# A minibinder against a Wellingtonvirus virion structural protein

The target was a virion structural protein from Wellingtonvirus, possibly a single domain of it. The binder was a miniprotein of 71 residues.

Target sequence: MATKTPQEQLVELFNAANPSLPTPLTVADVDFAAVVAAAEEDAKNTKLTITAKGSSTNFAGSKELTYNRLAYAKGDMPVEDSMTNWDTDEEVLAHFNTMLQQDHADDALALSDITITSNANAEDATKTDVTVAINAGHAKFLPGEAVVWTISKAKTDLSGTNGELNGFN

Starting binder: QLYKGARVVEEFRIYRGGEKYLGRIVELDEDDKLYEVSLFLKSLNDPPLETMEIYAESPKEAMRKFIAAIQ

The site lay around the target strand running from Ile114 to Asn119, flanked by the stretch from Trp86 to Val92 and by residues including Asp76, Asn135 and Glu145. All structures and binding outcomes described here are computational predictions, not experimental measurements. Each mutant was compared with the baseline, the best design up to that point. The starting binder could not be placed reliably on the target.

## The binder's first strand and helix

F12Q+R13Y+I14Y was disfavored by the calculation and was dropped. These changes put polar and aromatic side chains along the binder's first strand. Neither the start nor the mutant had a dependable binding mode, so no contact could explain the difference.

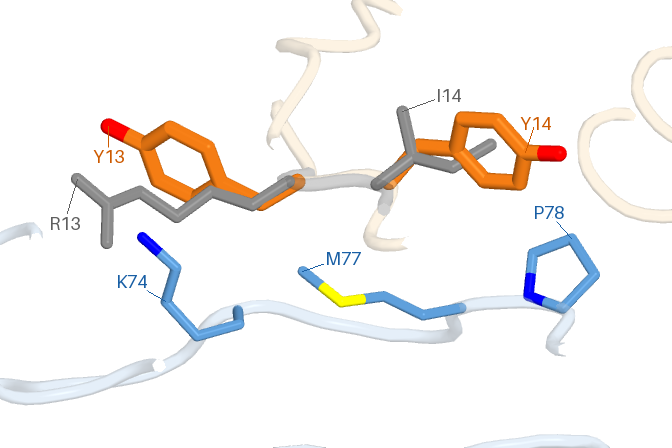
R13Y and I14Y near target Lys74, Met77 and Pro78, with the old binder laid onto the new pose; old side chains are gray, new ones orange and target residues blue. Dashes in these pictures mark polar contacts in a single prediction; the discussion ignores those that don't recur across predictions.

Y15R+I67V strengthened the modelled interaction and became the baseline. A defined complex now appeared. Binder Arg15 formed a salt bridge with target Asp89, hydrogen-bonded to the Asp87 backbone and lay against Asp89 and Ile116, while its main chain paired with that of Ile116. On the binder's helix, Val67 rested against target Thr115. Arginine plausibly suited this acidic patch better than uncharged tyrosine, although the two changes were not separated.

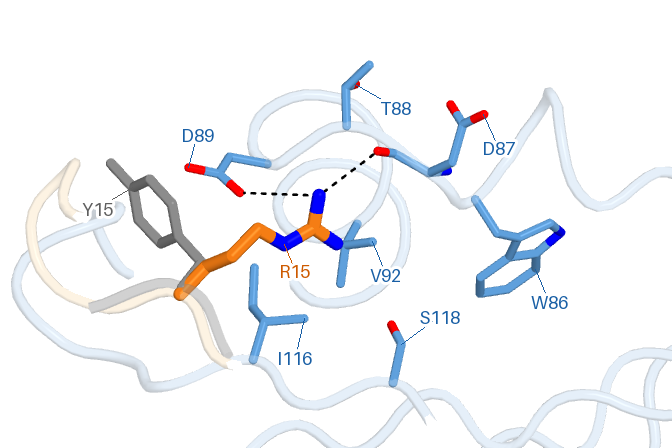
Y15R beside target Asp87, Asp89 and Ile116.

With M63R the modelled interaction became much stronger, and the change was kept. On the helix, Met63 had only grazed target Thr117 and Asn119; arginine did the same and also brushed Thr131. A hydrogen bond from binder Glu10 to Asn119 disappeared. These contacts did not account for so large a gain.

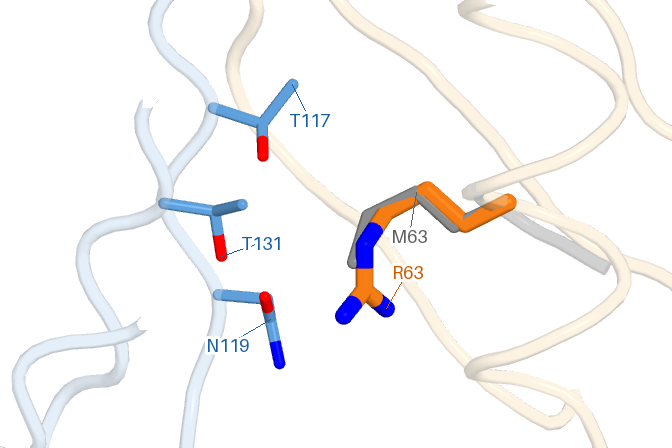
M63R near target Thr117, Asn119 and Thr131.

I14H+R64H scored far below the baseline. Binder Ile14 had covered target Thr115 and Thr117, and Arg64 had lain against Glu145 in a salt bridge. The mutant could no longer be positioned with confidence. Histidine is more polar than isoleucine, and shorter than arginine and usually neutral, so either change could have been responsible.

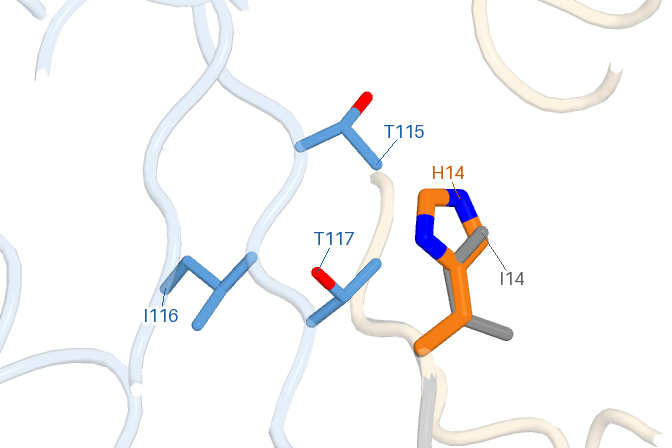
I14H near target Thr115, Ile116 and Thr117, with the mutant laid onto the earlier design's pose.

F12T+R64H was likewise predicted to be very harmful, and again left no reliable complex. Before the change, binder Phe12 had leaned on target Asn119. The R64H shared by both mutants suggested that the salt bridge to Glu145 mattered, but that change was never tested alone.

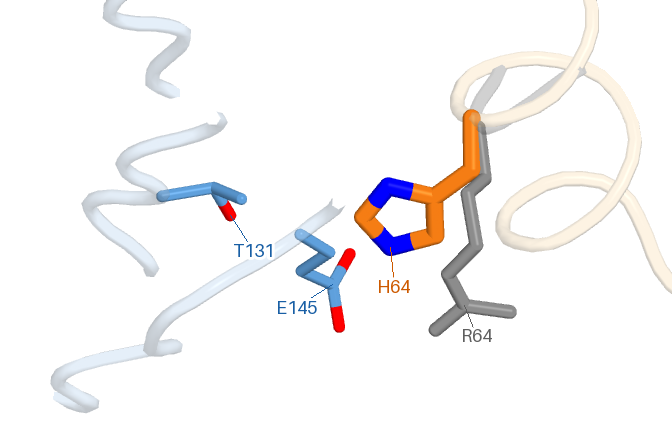
R64H near target Thr131 and Glu145, with the mutant laid onto the earlier design's pose.

## The loops and the strand's side chains

L2N was predicted to be harmless but brought no gain, so the baseline stood. Neither leucine nor asparagine at this loop position near the binder's N-terminus engaged the target consistently.

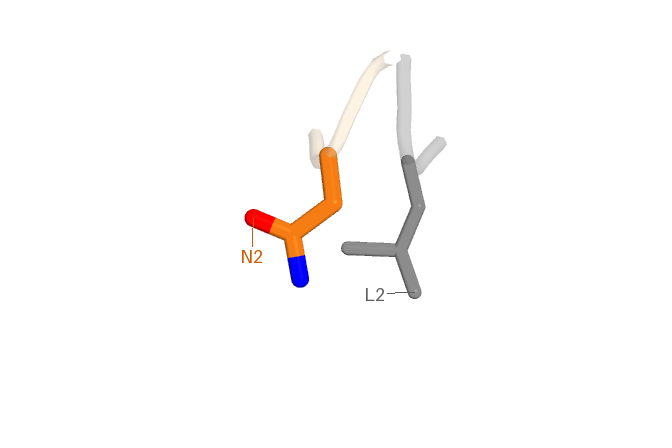
L2N, with no target residue close enough to be drawn.

G17N left the modelled interaction essentially unchanged and was not adopted. Gly17, in the loop after the binder's first strand, had skimmed target Leu111. Asparagine also reached Ser112, but too lightly, it seemed, to matter.

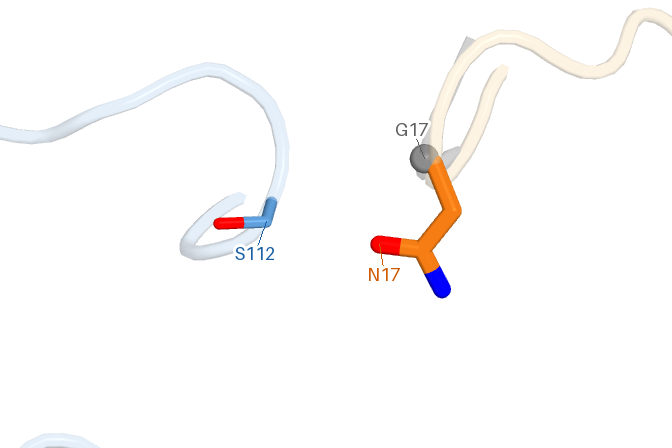
G17N near target Ser112.

The modelled interaction weakened with E10N+R15G. Binder Glu10 had rested on target Asn119, whereas asparagine only brushed Asn119 and Ala120. Gly15 kept the main-chain hydrogen bond to Ile116 but lost everything the arginine side chain had supplied, including the Asp89 salt bridge. That loss was the likelier cause, though E10N may have contributed.

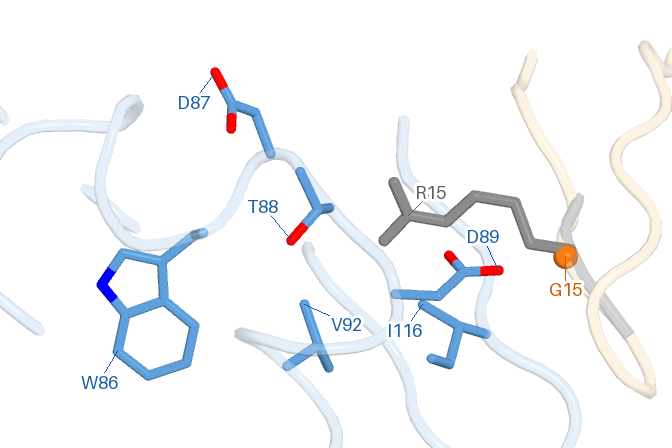
R15G beside target Asp87, Asp89 and Ile116.

R16Y was strongly disfavored by the calculation. Arg16, on the binder's first strand, had lain against target Thr115, and with tyrosine the binding mode became uncertain. A rigid ring may have fitted poorly where a flexible chain had served, or the positive charge may have been missed on this acidic target.

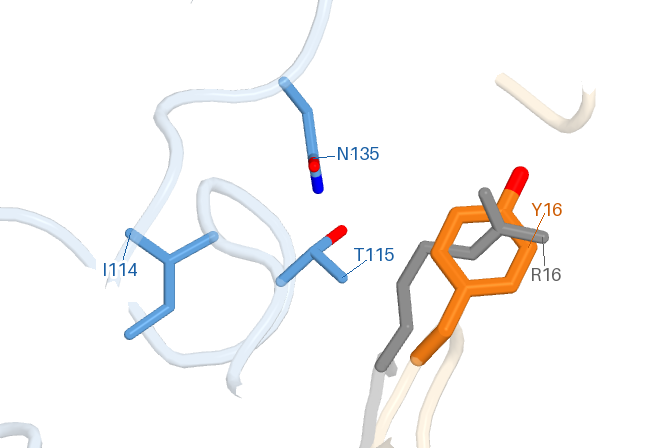
R16Y near target Ile114, Thr115 and Asn135.

## The acidic pair and the threonine surface

R13I+K60R scored above the baseline and replaced it. Binder residue 13 hydrogen-bonded to target Ser118 through the main chain both before and after, and isoleucine generally suits a strand. On the helix, Lys60 had formed a salt bridge with target Asp76, while arginine engaged Glu145 as well. Its broad guanidinium group offered a plausible explanation, but R13I could have shared the credit.

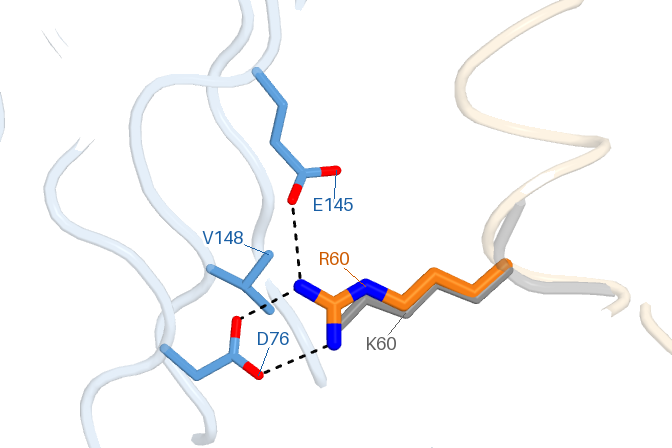
K60R with target Asp76, Glu145 and Val148.

V67S made the modelled interaction much weaker. Valine had sat against target Thr115, and serine made no lasting contact. Binder Phe12 also shifted from target Asn119 to Thr117. Threonine offers a methyl group for nonpolar contact, and serine was probably too small and polar to use it.

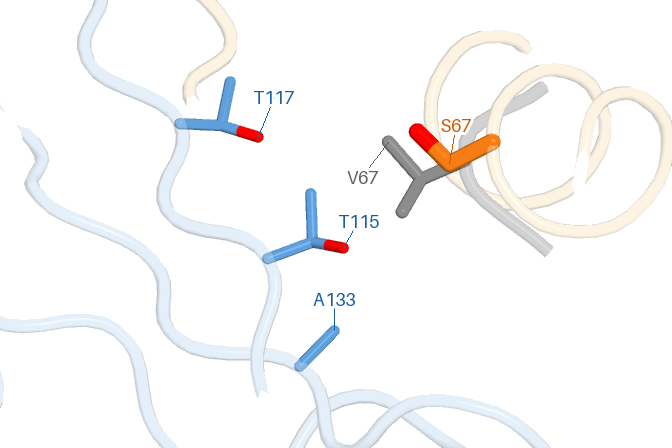
V67S near target Thr115, Thr117 and Ala133.

I14M+K20R+N45D was predicted to be helpful, and all three changes were carried forward. Binder Met14 covered target Thr115 and Thr117 as isoleucine had, and Arg15 gained contact with Thr88. Residue 20, in the binder's second strand, and residue 45, in a loop, made no persistent contact in either design. Flexible methionine may have let the strand settle more closely, but the source of the gain remained unresolved.

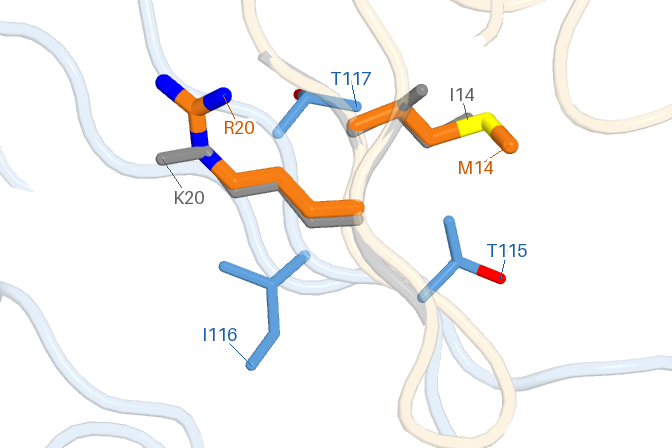
I14M and K20R, with target Thr115, Ile116 and Thr117.

E10D+E19K+V67I scored level with the baseline and was set aside. Binder Ile67 touched target Thr117 as well as Thr115, but the shorter Asp10 only skirted Asn119 and Ala120, and Arg15 lost its contact with Thr88. Residue 19 stayed out of the interface. Small gains and losses may have cancelled, or none may have mattered much.

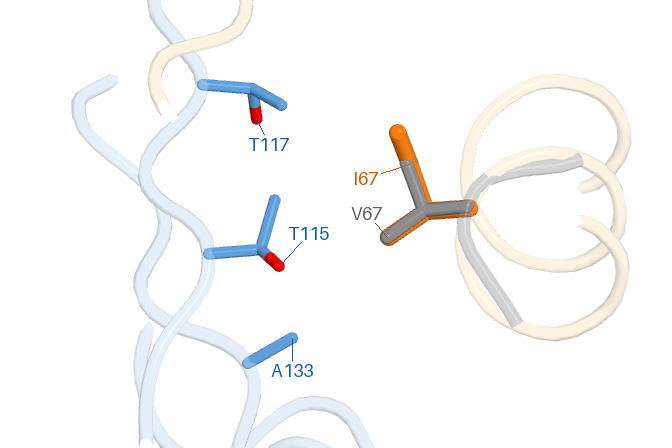
V67I near target Thr115, Thr117 and Ala133.

## Along the helix to the C-terminus

The calculation heavily disfavored E11K+R60V. Binder residue 11 only grazed target Asn119, whether glutamate or lysine. Val60, short and uncharged, gave up the salt bridges to Asp76 and Glu145 and put nothing in their place. This was the more probable cause, although the charge reversal at 11 was not tested separately.

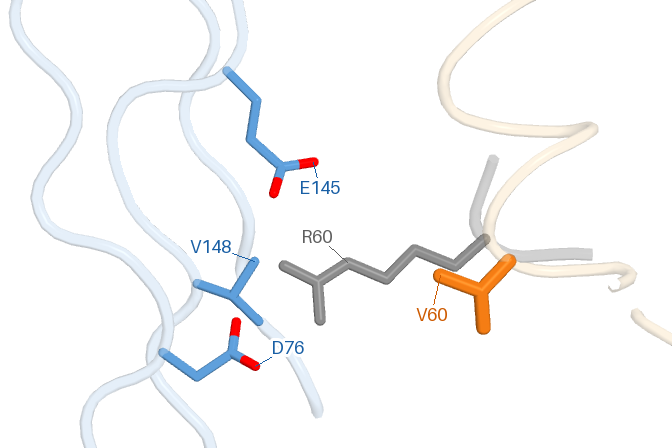
R60V near target Asp76, Glu145 and Val148.

R63K+Q71I weakened the modelled interaction. Binder Lys63 gained a hydrogen bond to target Asn119. The C-terminal Gln71 had lain against Asn135 and Ala136, hydrogen-bonding to the former and to the backbone of the latter. Isoleucine touched Thr115 and Asn135 and made a main-chain hydrogen bond with Ala136, but lost the bond to Asn135. Binder Arg16 also lost its hydrogen bond to Thr115, and Val67 its contact there. Ile71 may have crowded these neighbours, though the loss of Arg63 could also have been costly.

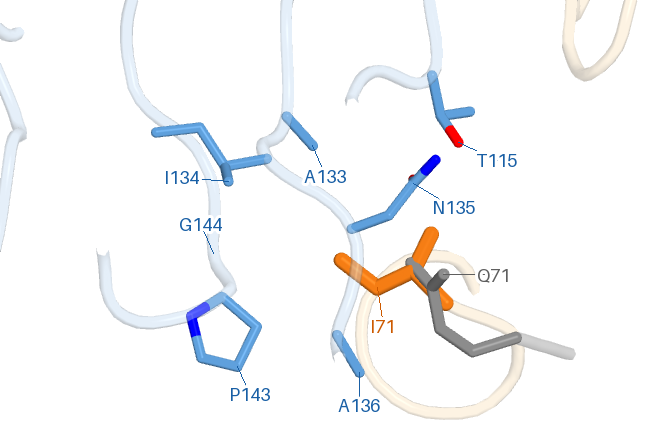
Q71I near target Thr115, Asn135 and Ala136.

R60K+V67Y fell far below the baseline. Binder Lys60 kept the salt bridge to target Asp76 but not to Glu145. Tyr67 left Thr115 to lie against Thr117 and hydrogen-bond to it. Binder Phe12 also gained contact with Thr117, while Met14 lost it and Arg15 lost Thr88. The bulky ring may have disturbed the strand's fit, but its effect could not be separated from that of R60K.

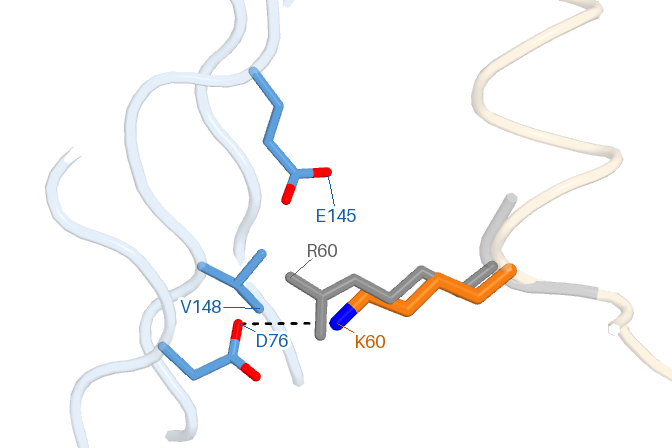
R60K with target Asp76, Glu145 and Val148.

## The interface as a whole

The best design carried R13I+I14M+Y15R+K20R+N45D+K60R+M63R+I67V. It scored far above the start, and its interface was predicted with confidence.

Final binder: QLYKGARVVEEFIMRRGGERYLGRIVELDEDDKLYEVSLFLKSLDDPPLETMEIYAESPREARRKFVAAIQ

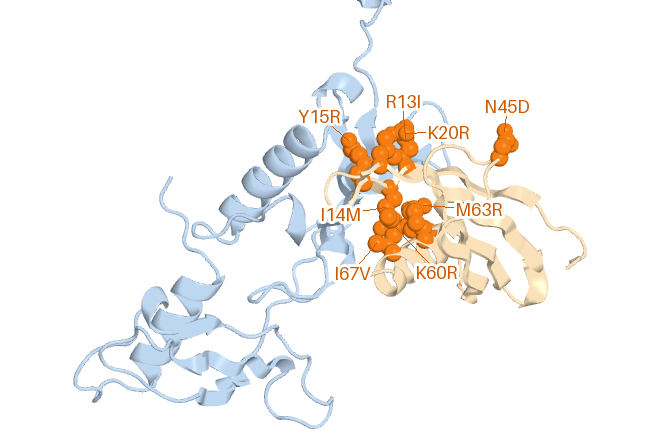
The whole final complex, with the target pale blue, the binder pale orange and the side chains that differ from the start as orange spheres.

The predictions favored a binder strand paired with the target's own, through main-chain hydrogen bonds from binder residues 13 and 15 to target Ser118 and Ile116. Around this pairing they favored arginines facing carboxylates: binder Arg15 at Asp89, Arg60 between Asp76 and Glu145, and Arg64 at Glu145. Evidence for each came from combined changes. Single changes supported Arg16 against target Thr115 and also Arg63, whose large predicted benefit remained unexplained.

Over target Thr115 and Thr117, the calculation preferred medium-sized nonpolar side chains: methionine or isoleucine at binder position 14, and valine or perhaps isoleucine at 67. At the edges, binder Gln71 supplied hydrogen bonds to target Asn135 and Ala136, and Glu10 rested on Asn119.

The clearest things to avoid, according to the predictions, were serine at binder position 67 and tyrosine at 16. Mutants that replaced arginine at 15, 60, 63 or 64, or brought in His14, Tyr67 or Ile71, were also disfavored, always in company with another change.